The surface covered by this nanobody (VHH) lies on a LytTR family DNA-binding domain-containing protein from Fructilactobacillus sanfranciscensis. It spans hydrophobic side chains on strands and nearby loops, and an adjoining helical stretch rich in positive charge. All structures and binding outcomes here are computational estimates, and none has been measured.

Target sequence: MLFLPQIVRFYTENGAVICETDNQHHYRIKERIYFLHNQLPKEMFLQISSAEIVNINKIDYFSLSKAGRYQINLTNGTLTYVSRRFVKTIKEDLS

Starting nanobody: QVQLQESGGGLVQPGGSLRLSCAASGSTISGNLVGWYRQAPGKQREPVAISLTERITLYAEPVKGRFTISRDNAQNKVYLQMNSLKPEDTAVYYCWLRDTDTDAESWGQGTQVTVSS

Structure prediction before any mutation:
Amino acid sequence: MLFLPQIVRFYTENGAVICETDNQHHYRIKERIYFLHNQLPKEMFLQISSAEIVNINKIDYFSLSKAGRYQINLTNGTLTYVSRRFVKTIKEDLS
Amino acid sequence: QVQLQESGGGLVQPGGSLRLSCAASGSTISGNLVGWYRQAPGKQREPVAISLTERITLYAEPVKGRFTISRDNAQNKVYLQMNSLKPEDTAVYYCWLRDTDTDAESWGQGTQVTVSS
Repeated sequence: MLFLPQIVRFYTENGAVICETDNQHHYRIKERIYFLHNQLPKEMFLQISSAEIVNINKIDYFSLSKAGRYQINLTNGTLTYVSRRFVKTIKEDLS
Repeated sequence: QVQLQESGGGLVQPGGSLRLSCAASGSTISGNLVGWYRQAPGKQREPVAISLTERITLYAEPVKGRFTISRDNAQNKVYLQMNSLKPEDTAVYYCWLRDTDTDAESWGQGTQVTVSS
């Protein structure tokens, strides 16, 4: 049983949704990203692309590339990128 | 058209503090991305802090733990509290807004921050 504060992100790999934790353990789960986005606490989780959700409390720092993408460094050392569509996702979460 | 006006820059000694303000007009900051970039002489403009929402903020590595971005929706203003300032923080600081509906970006004219002993 996974405890939400231990989760760093959910991402898609080879058609499967993977839950990654603080300890860099990886668990395959049956739920799809869109379902997780709708069910997870918005105060804790942010969808950053069609294929990835991050735990807000696990964001360490960010940088911007010249291409306008945000690079997010997570507290467990994982690097990921935020798509331009995350702007629209953020607005939907706030409504 | 969105207009952004920065204020609060100045000269300060290392270890000091400054608070930058950005007044927005022509659009509300509520529901939009707002933030601060900076540009030191001879360098490219770089991001400093971005407020994605009222609760979600991102900080660049060099300023994490020292700078705090905040919003005042009632006055339509964005702030940057800068503590423990270092000479390498010397730059022109720009207020930034990105409209979440149109993806259009707006920039202020900038305010100078100089940190020197």

Residues are numbered sequentially along each chain, not by an antibody scheme. Mutations are always in the binder, and each mutant is built on and compared with the running best.

Initially, the binder's CDR2 and framework cover the region around target Phe62, whose backbone hydrogen-bonds to that of binder Tyr59. CDR3 faces target Arg84 and Lys91, and CDR1 touches target Val87.

## Mutant 1

L33G, R55Y and I56P give much lower predicted affinity. Originally, Leu33 in CDR1 packs against target Val87, while in CDR2 Ile56 meets the target's own Ile56 and Arg55 only grazes the surface. The mutant has no reliable modelled pose. Glycine removes a packing side chain and proline restricts the backbone, either of which could contribute. The starting design stays.

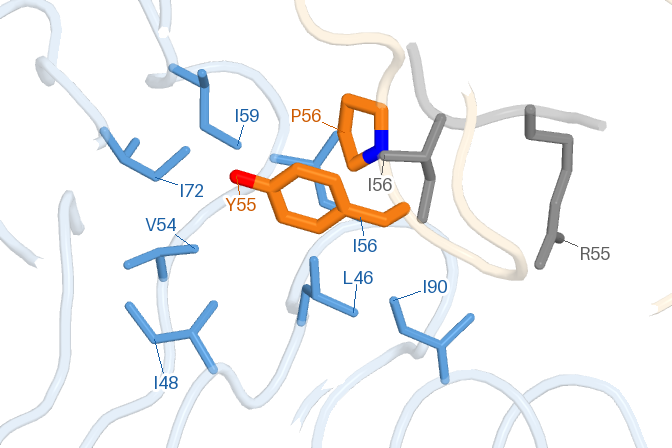
R55Y and I56P overlaid on the earlier pose near target Leu46, Ile56 and Ile59, with old side chains gray, new ones orange and target residues blue. Dashes in these pictures mark polar contacts in a single prediction; the text follows the consensus of the predictions, so the two can differ.

## Mutant 2

With I56L, R98E and T100D, predicted affinity is much higher. In CDR3, Arg98 sat near the like charge of target Arg84, whereas Glu98 forms a salt bridge with it. Thr100 packed against target Val87 and Lys91; Asp100 instead bridges to Lys91 and contacts Lys88, including through a backbone hydrogen bond. In CDR2, Leu56 packs on target Leu46 in place of Ile56.

Better charge pairing with the basic helix is a likely explanation, although no mutation is tested alone. All three are carried forward.

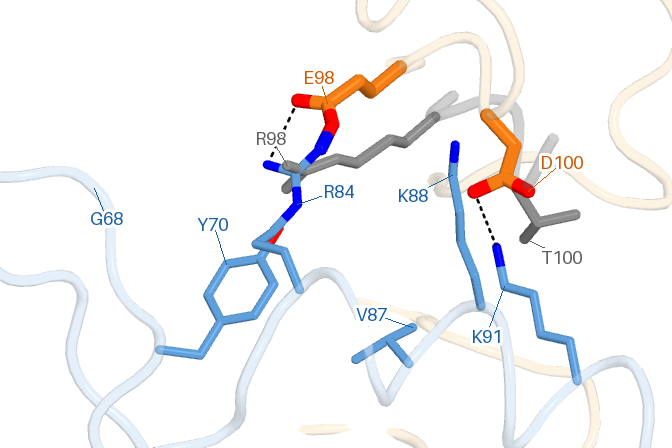
T100D and R98E with target Arg84, Lys88 and Lys91.

## Mutant 3

Predicted affinity is far lower for L33F, E98F and D100G. In the running best, binder Leu33 now rests on target Tyr70, and Glu98 and Asp100 pair with target Arg84 and Lys91. No dependable pose emerges for the mutant. Neither phenylalanine nor glycine can form a salt bridge, so the loss of acidic groups is a plausible cause. The mutations are dropped.

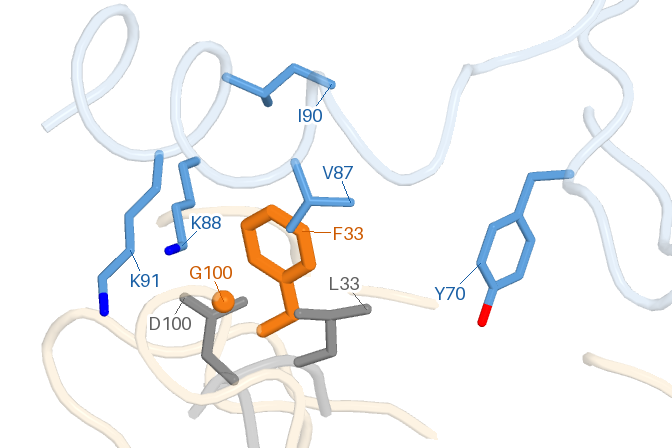
L33F and D100G near target Tyr70, Val87 and Lys91.

## Mutant 4

G31A, L58Y and D100E lower predicted affinity sharply. Beforehand, Gly31 in CDR1 only brushes target Lys91, Asp100 bridges to that lysine, and Leu58 in CDR2 nestles among target Ile59, Phe62, Tyr70 and Ile72. The mutant cannot be placed with confidence. Glutamate preserves the charge, so one suspect is tyrosine, which may be too large and polar for the leucine's hydrophobic site. None is kept.

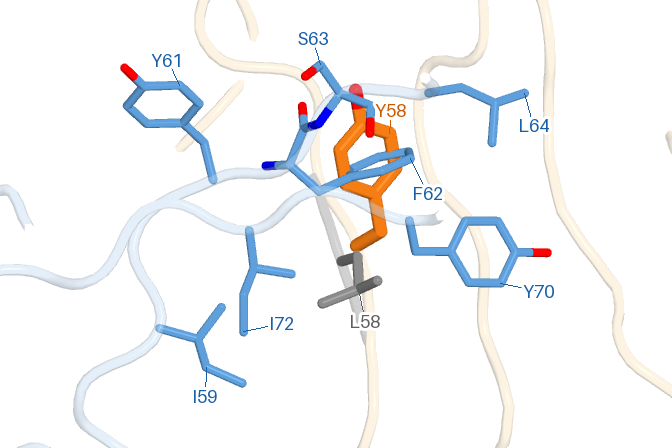
L58Y overlaid on the earlier pose among target Ile59, Phe62, Tyr70 and Ile72.

## Mutant 5

I50L and R55F, both in CDR2, leave predicted affinity about the same. Leu50 keeps the isoleucine's contact with target Phe62 and adds Tyr70. Phe55 still packs on target Leu94 but cannot make the arginine's hydrogen bonds to the backbone of target Lys42 and Glu43. Binder Asp103 also loses its salt bridge to target Arg84. Gains and losses may cancel, and the running best is unchanged.

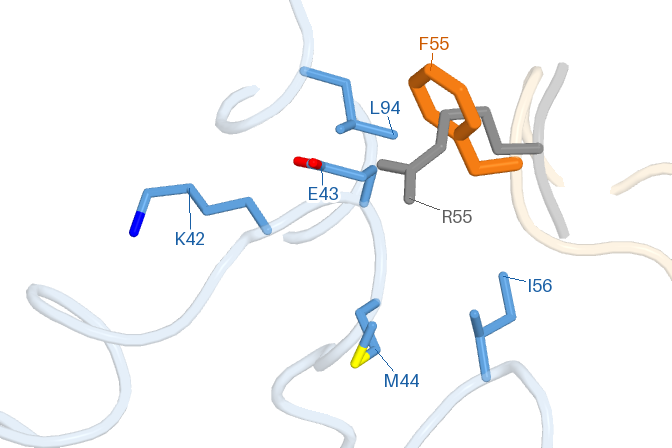
R55F with target Lys42, Glu43 and Leu94.

## Mutant 6

Pairing L33Y with I50L yields higher predicted affinity. Where Leu33 touched target Tyr70, Tyr33 packs against target Arg84 and Lys88 and hydrogen-bonds to the Arg84 backbone. Leu50 again covers both target Phe62 and Tyr70, and binder Glu98 and Asp103 gain salt bridges to target Lys88.

Tyrosine plausibly suits the helix because its ring can lie along long basic side chains while its hydroxyl finds a polar partner. Its share is uncertain, since the earlier test of I50L included another mutation. Both enter the running best.

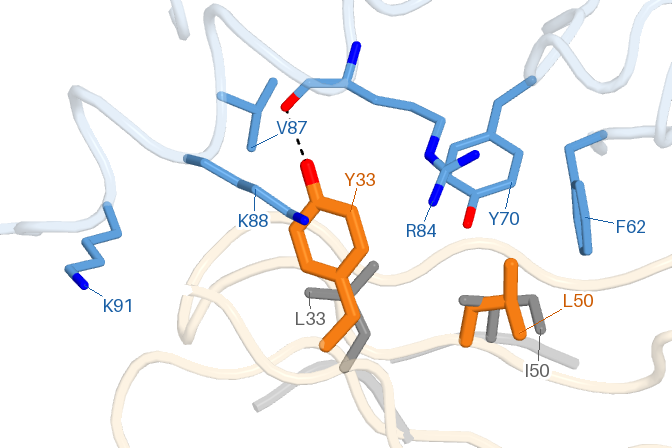
L33Y and I50L with target Phe62, Tyr70, Arg84 and Lys88.

## Mutant 7

Predicted affinity is lower with Y33R, R55Q and D100G. Arg33 only skims target Arg84 and Val87, losing the tyrosine's packing and hydrogen bond. Gln55 keeps a hydrogen bond to the backbone of target Lys42 but not Phe45. Gly100 gives up the salt bridge to target Lys91, and binder Glu98 separates from target Lys88. Adding positive charge and removing negative charge beside a basic helix probably both hurt. The mutant is set aside.

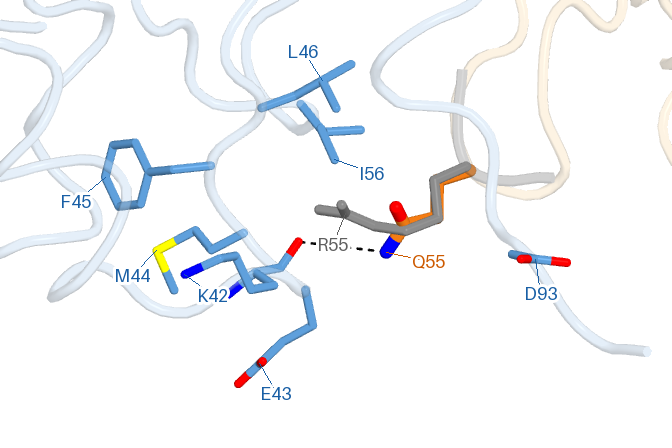
R55Q near target Lys42, Glu43 and Phe45.

## Mutant 8

The CDR2 mutations E54I and L56R make predicted affinity much lower. Glu54 has no persistent target contact to lose, but Leu56 packs against target Leu46 and Val87. The mutant has no trustworthy pose, perhaps because arginine would bring a charge into these nonpolar surroundings. Neither mutation is retained.

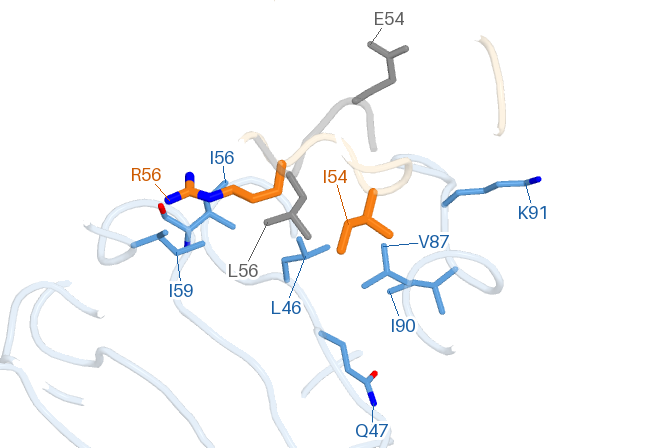
L56R and E54I overlaid on the earlier pose near target Leu46, Ile56 and Val87.

## Mutant 9

For L50D and Y59D, also in CDR2, predicted affinity falls steeply. Before mutation, Leu50 lies on target Phe62 and Tyr70, and Tyr59 pairs backbone to backbone with Phe62. No convincing pose is found afterwards. Aspartate is costly to bury against aromatic rings, and its low strand propensity could disturb the backbone pairing. The running best stands.

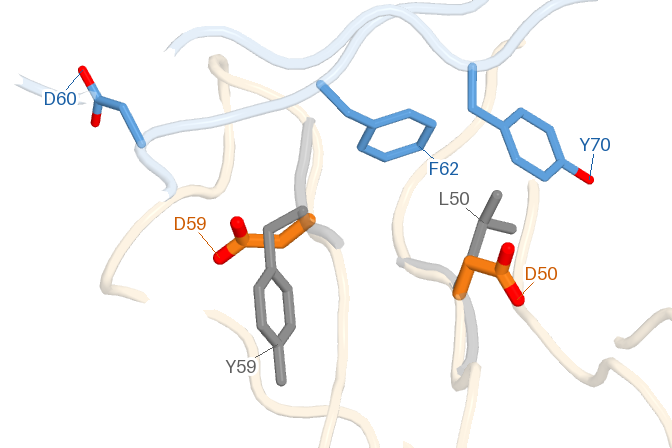
L50D and Y59D overlaid on the earlier pose near target Asp60, Phe62 and Tyr70.

## Mutant 10

Y33K, T53I and D100E result in lower predicted affinity. Lys33 packs on target Val87 instead of engaging Arg84 and Lys88. In CDR2, Ile53 keeps the threonine's contact with target Lys91 and adds Leu46. Glu100 packs on target Lys88 and Lys91 and makes a backbone hydrogen bond to Lys88, but lacks the aspartate's salt bridge. Binder Glu98 also loses its bridge to target Lys88. The added packing apparently fails to offset the weaker charge pairing, and the mutations are dropped.

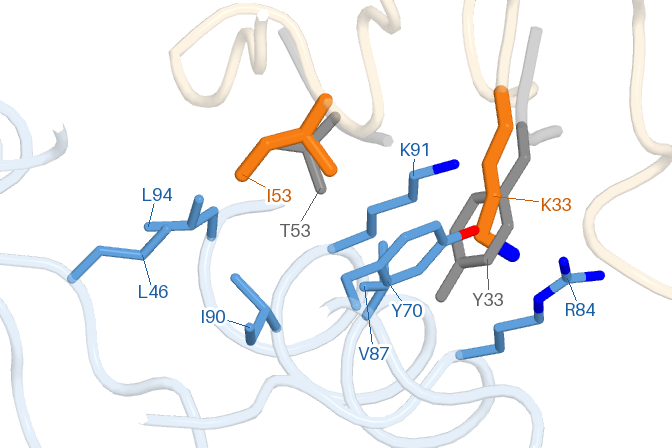
Y33K and T53I near target Leu46, Arg84, Val87 and Lys91.

## Mutant 11

Much lower predicted affinity follows L50F and D100T. Phe50 contacts target Phe62 and Tyr70 as leucine did, while Thr100 touches target Lys91 without a salt bridge. The binder shifts, its Tyr33 hydrogen bond moving from the backbone of target Arg84 to that of Val87, and its Leu52 leaving target Tyr70. The bulkier ring, the missing charge or both may be responsible. Neither mutation is kept.

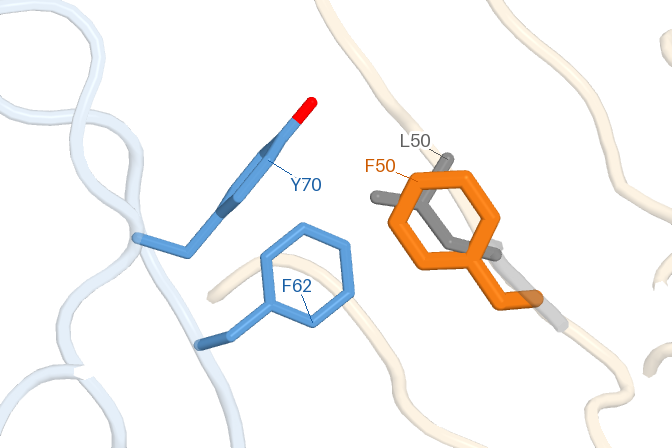
L50F against target Phe62 and Tyr70.

## Mutant 12

Y33N and W96F reduce predicted affinity greatly. Asn33 makes no lasting target contact, giving up the tyrosine's hold on target Arg84 and Lys88, and binder Glu98 loses its bridge to Lys88. In CDR3, Trp96 only grazed target Tyr70, and Phe96 has no stable partner. The unreplaced tyrosine contacts may explain the drop, though the tryptophan could also support the binder's own loops. The running best remains.

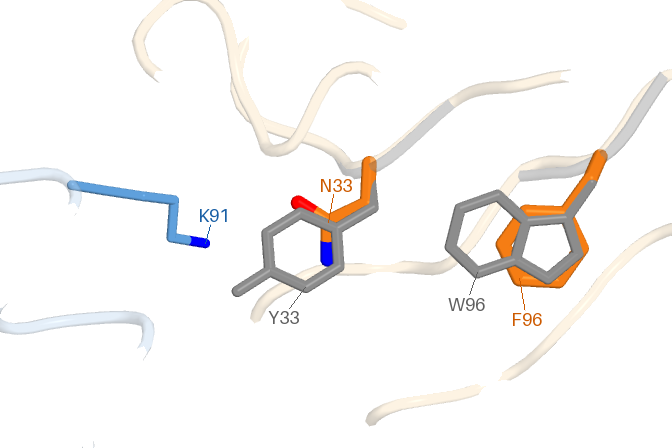
Y33N and W96F near target Lys91, with the old binder overlaid on the new pose.

## Mutant 13

With G31K, R55N and E98D, predicted affinity is far lower. Lys31 gains a backbone hydrogen bond to target Lys91, but binder Asp100 loses its salt bridge there, possibly because of the added positive charge. Asn55 forfeits the arginine's hydrogen bonds to the backbone of target Lys42 and Phase45's counterpart contact is likewise absent. Asp98 still bridges to target Arg84 and Lys88, making it the least obvious cause. All three are discarded.

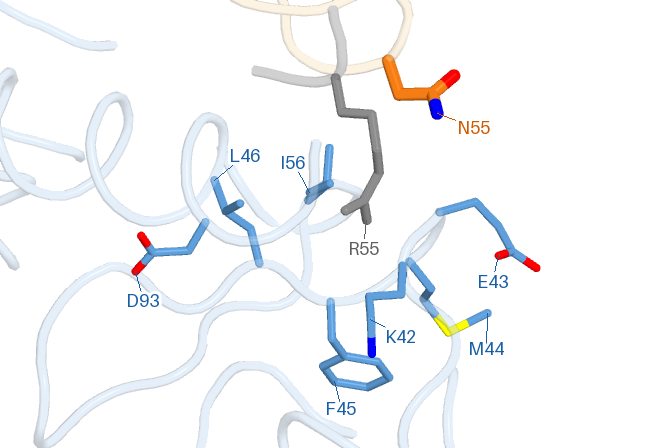
R55N near target Lys42, Glu43, Phe45 and Ile56.

## Mutant 14

Predicted affinity is essentially unchanged by E54W and D99Q. Trp54 packs on target Leu94, where glutamate had no steady partner. In CDR3, Gln99 only brushes target Lys88, as aspartate did. These positions appear peripheral, and the mutations are not carried forward.

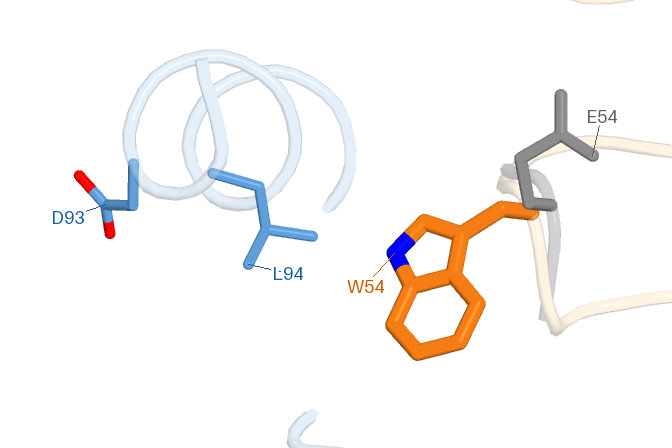
E54W beside target Asp93 and Leu94.

## Mutant 15

Y33T and T53H give higher predicted affinity. Thr33 exchanges the tyrosine's contacts with target Arg84 and Lys88 for a hydrogen bond to target Lys91. His53 leaves the threonine's place against that lysine to pack on target Leu94 and hydrogen-bond to Ser95. Framework Tyr37 and Pro47 gain packing on target Leu64, and binder Leu56 on target Ile56.

Binder Glu98 and Asp103 lose their bridges to target Lys88, and Arg55 its hydrogen bond to target Lys42, so these contacts seem dispensable here. The new polar partners and broader packing may outweigh them. Both mutations join the running best, with their separate effects unknown.

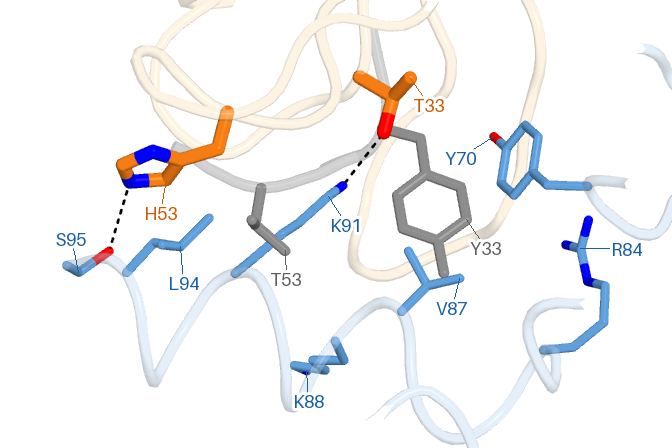
Y33T and T53H with target Lys91, Leu94 and Ser95.

## Mutant 16

L52N and D100W make predicted affinity much lower. In CDR2, Leu52 packed on target Tyr70, whereas Asn52 merely skims target Val87. Trp100 lies against target Lys88 and Lys91, with a backbone hydrogen bond to Lys88, but cannot replace the salt bridge. The pose moves, parting binder Thr33, Tyr37 and His53 from target Lys91, Leu64 and Leu94, respectively. Losing a hydrophobic contact and a charge pair together may unseat the binder. The mutant is not kept.

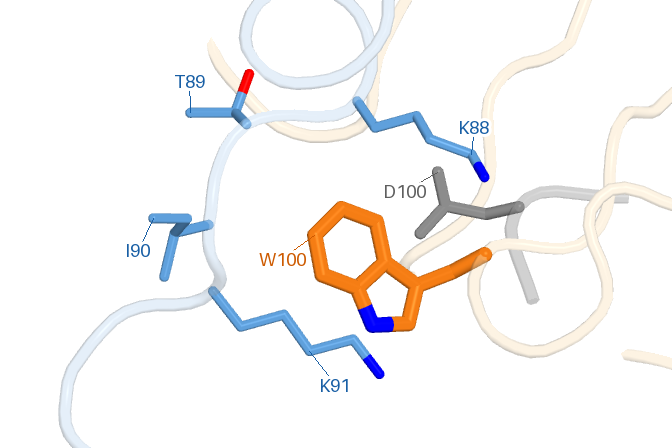
D100W near target Lys88 and Lys91.

## Mutant 17

Predicted affinity drops markedly with R55A and L58V. In the running best, Arg55 packs on target Leu94, and Leu58 sits among target Ile59, Phe62, Tyr70 and Ile72. The mutant has no reliable pose. Both side chains are shortened, and since tyrosine at position 58 also accompanied a large loss, that site may need leucine's particular size and shape. Both mutations are dropped.

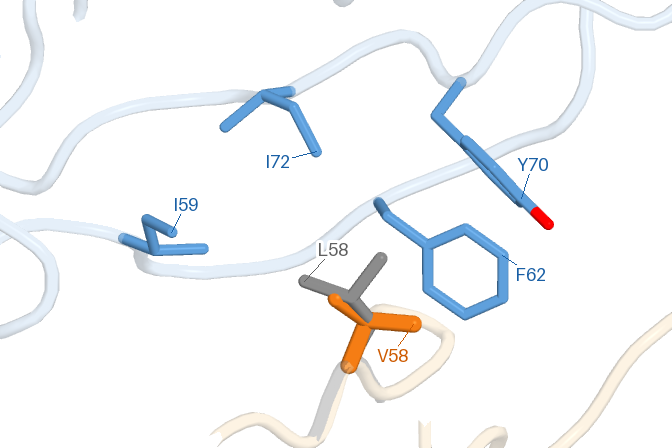
L58V overlaid on the earlier pose among target Ile59, Phe62, Tyr70 and Ile72.

## What the predictions favor

The overall best is mutant 15, which carries L33T, I50L, T53H, I56L, R98E and T100D. Its modelled interface is confident, and its predicted affinity is much higher than that of the starting design.

Final nanobody: QVQLQESGGGLVQPGGSLRLSCAASGSTISGNTVGWYRQAPGKQREPVALSLHERLTLYAEPVKGRFTISRDNAQNKVYLQMNSLKPEDTAVYYCWLEDDDTDAESWGQGTQVTVSS

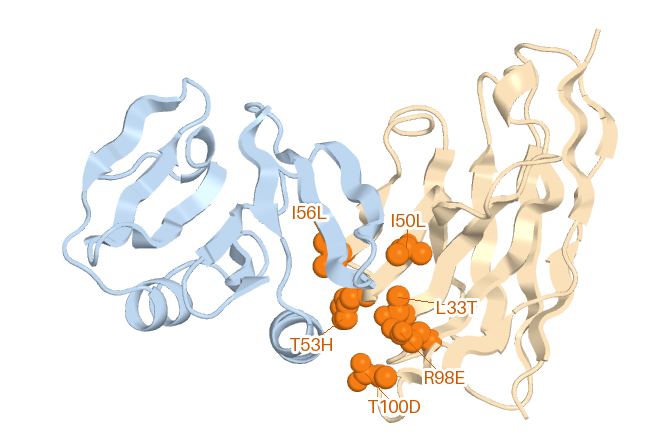
The final complex, with the target pale blue, the binder pale orange and side chains that differ from the start as orange spheres.

On the hydrophobic patch, the predictions favor medium-sized aliphatic side chains. Binder Leu50, Leu52 and Leu58 cover the region around target Phe62 and Tyr70, and Leu56 meets target Leu46, Ile56 and Leu94. Around them, binder Tyr59 pairs with the backbone of target Phe62, Tyr37 and Pro47 cover target Leu64, and Lys64 bridges to target Asp60.

Along the basic helix, they favor an acidic CDR3, with binder Glu98, Asp100 and Asp101 opposite target Arg84, Lys91 and Lys88, respectively. Neutral hydrogen-bonding residues that reach a partner suit the edges: threonine or tyrosine at binder position 33, and histidine at 53.

The changes to avoid are charged or polar residues in the leucine cluster, aromatics at binder position 50 or 58, a shorter side chain at 58, positive charge at 31, 33 or 98, and replacement of Asp100. Each accompanies lower predicted affinity, though always alongside other differences, so the overall pattern is firmer than the verdict on any single mutation.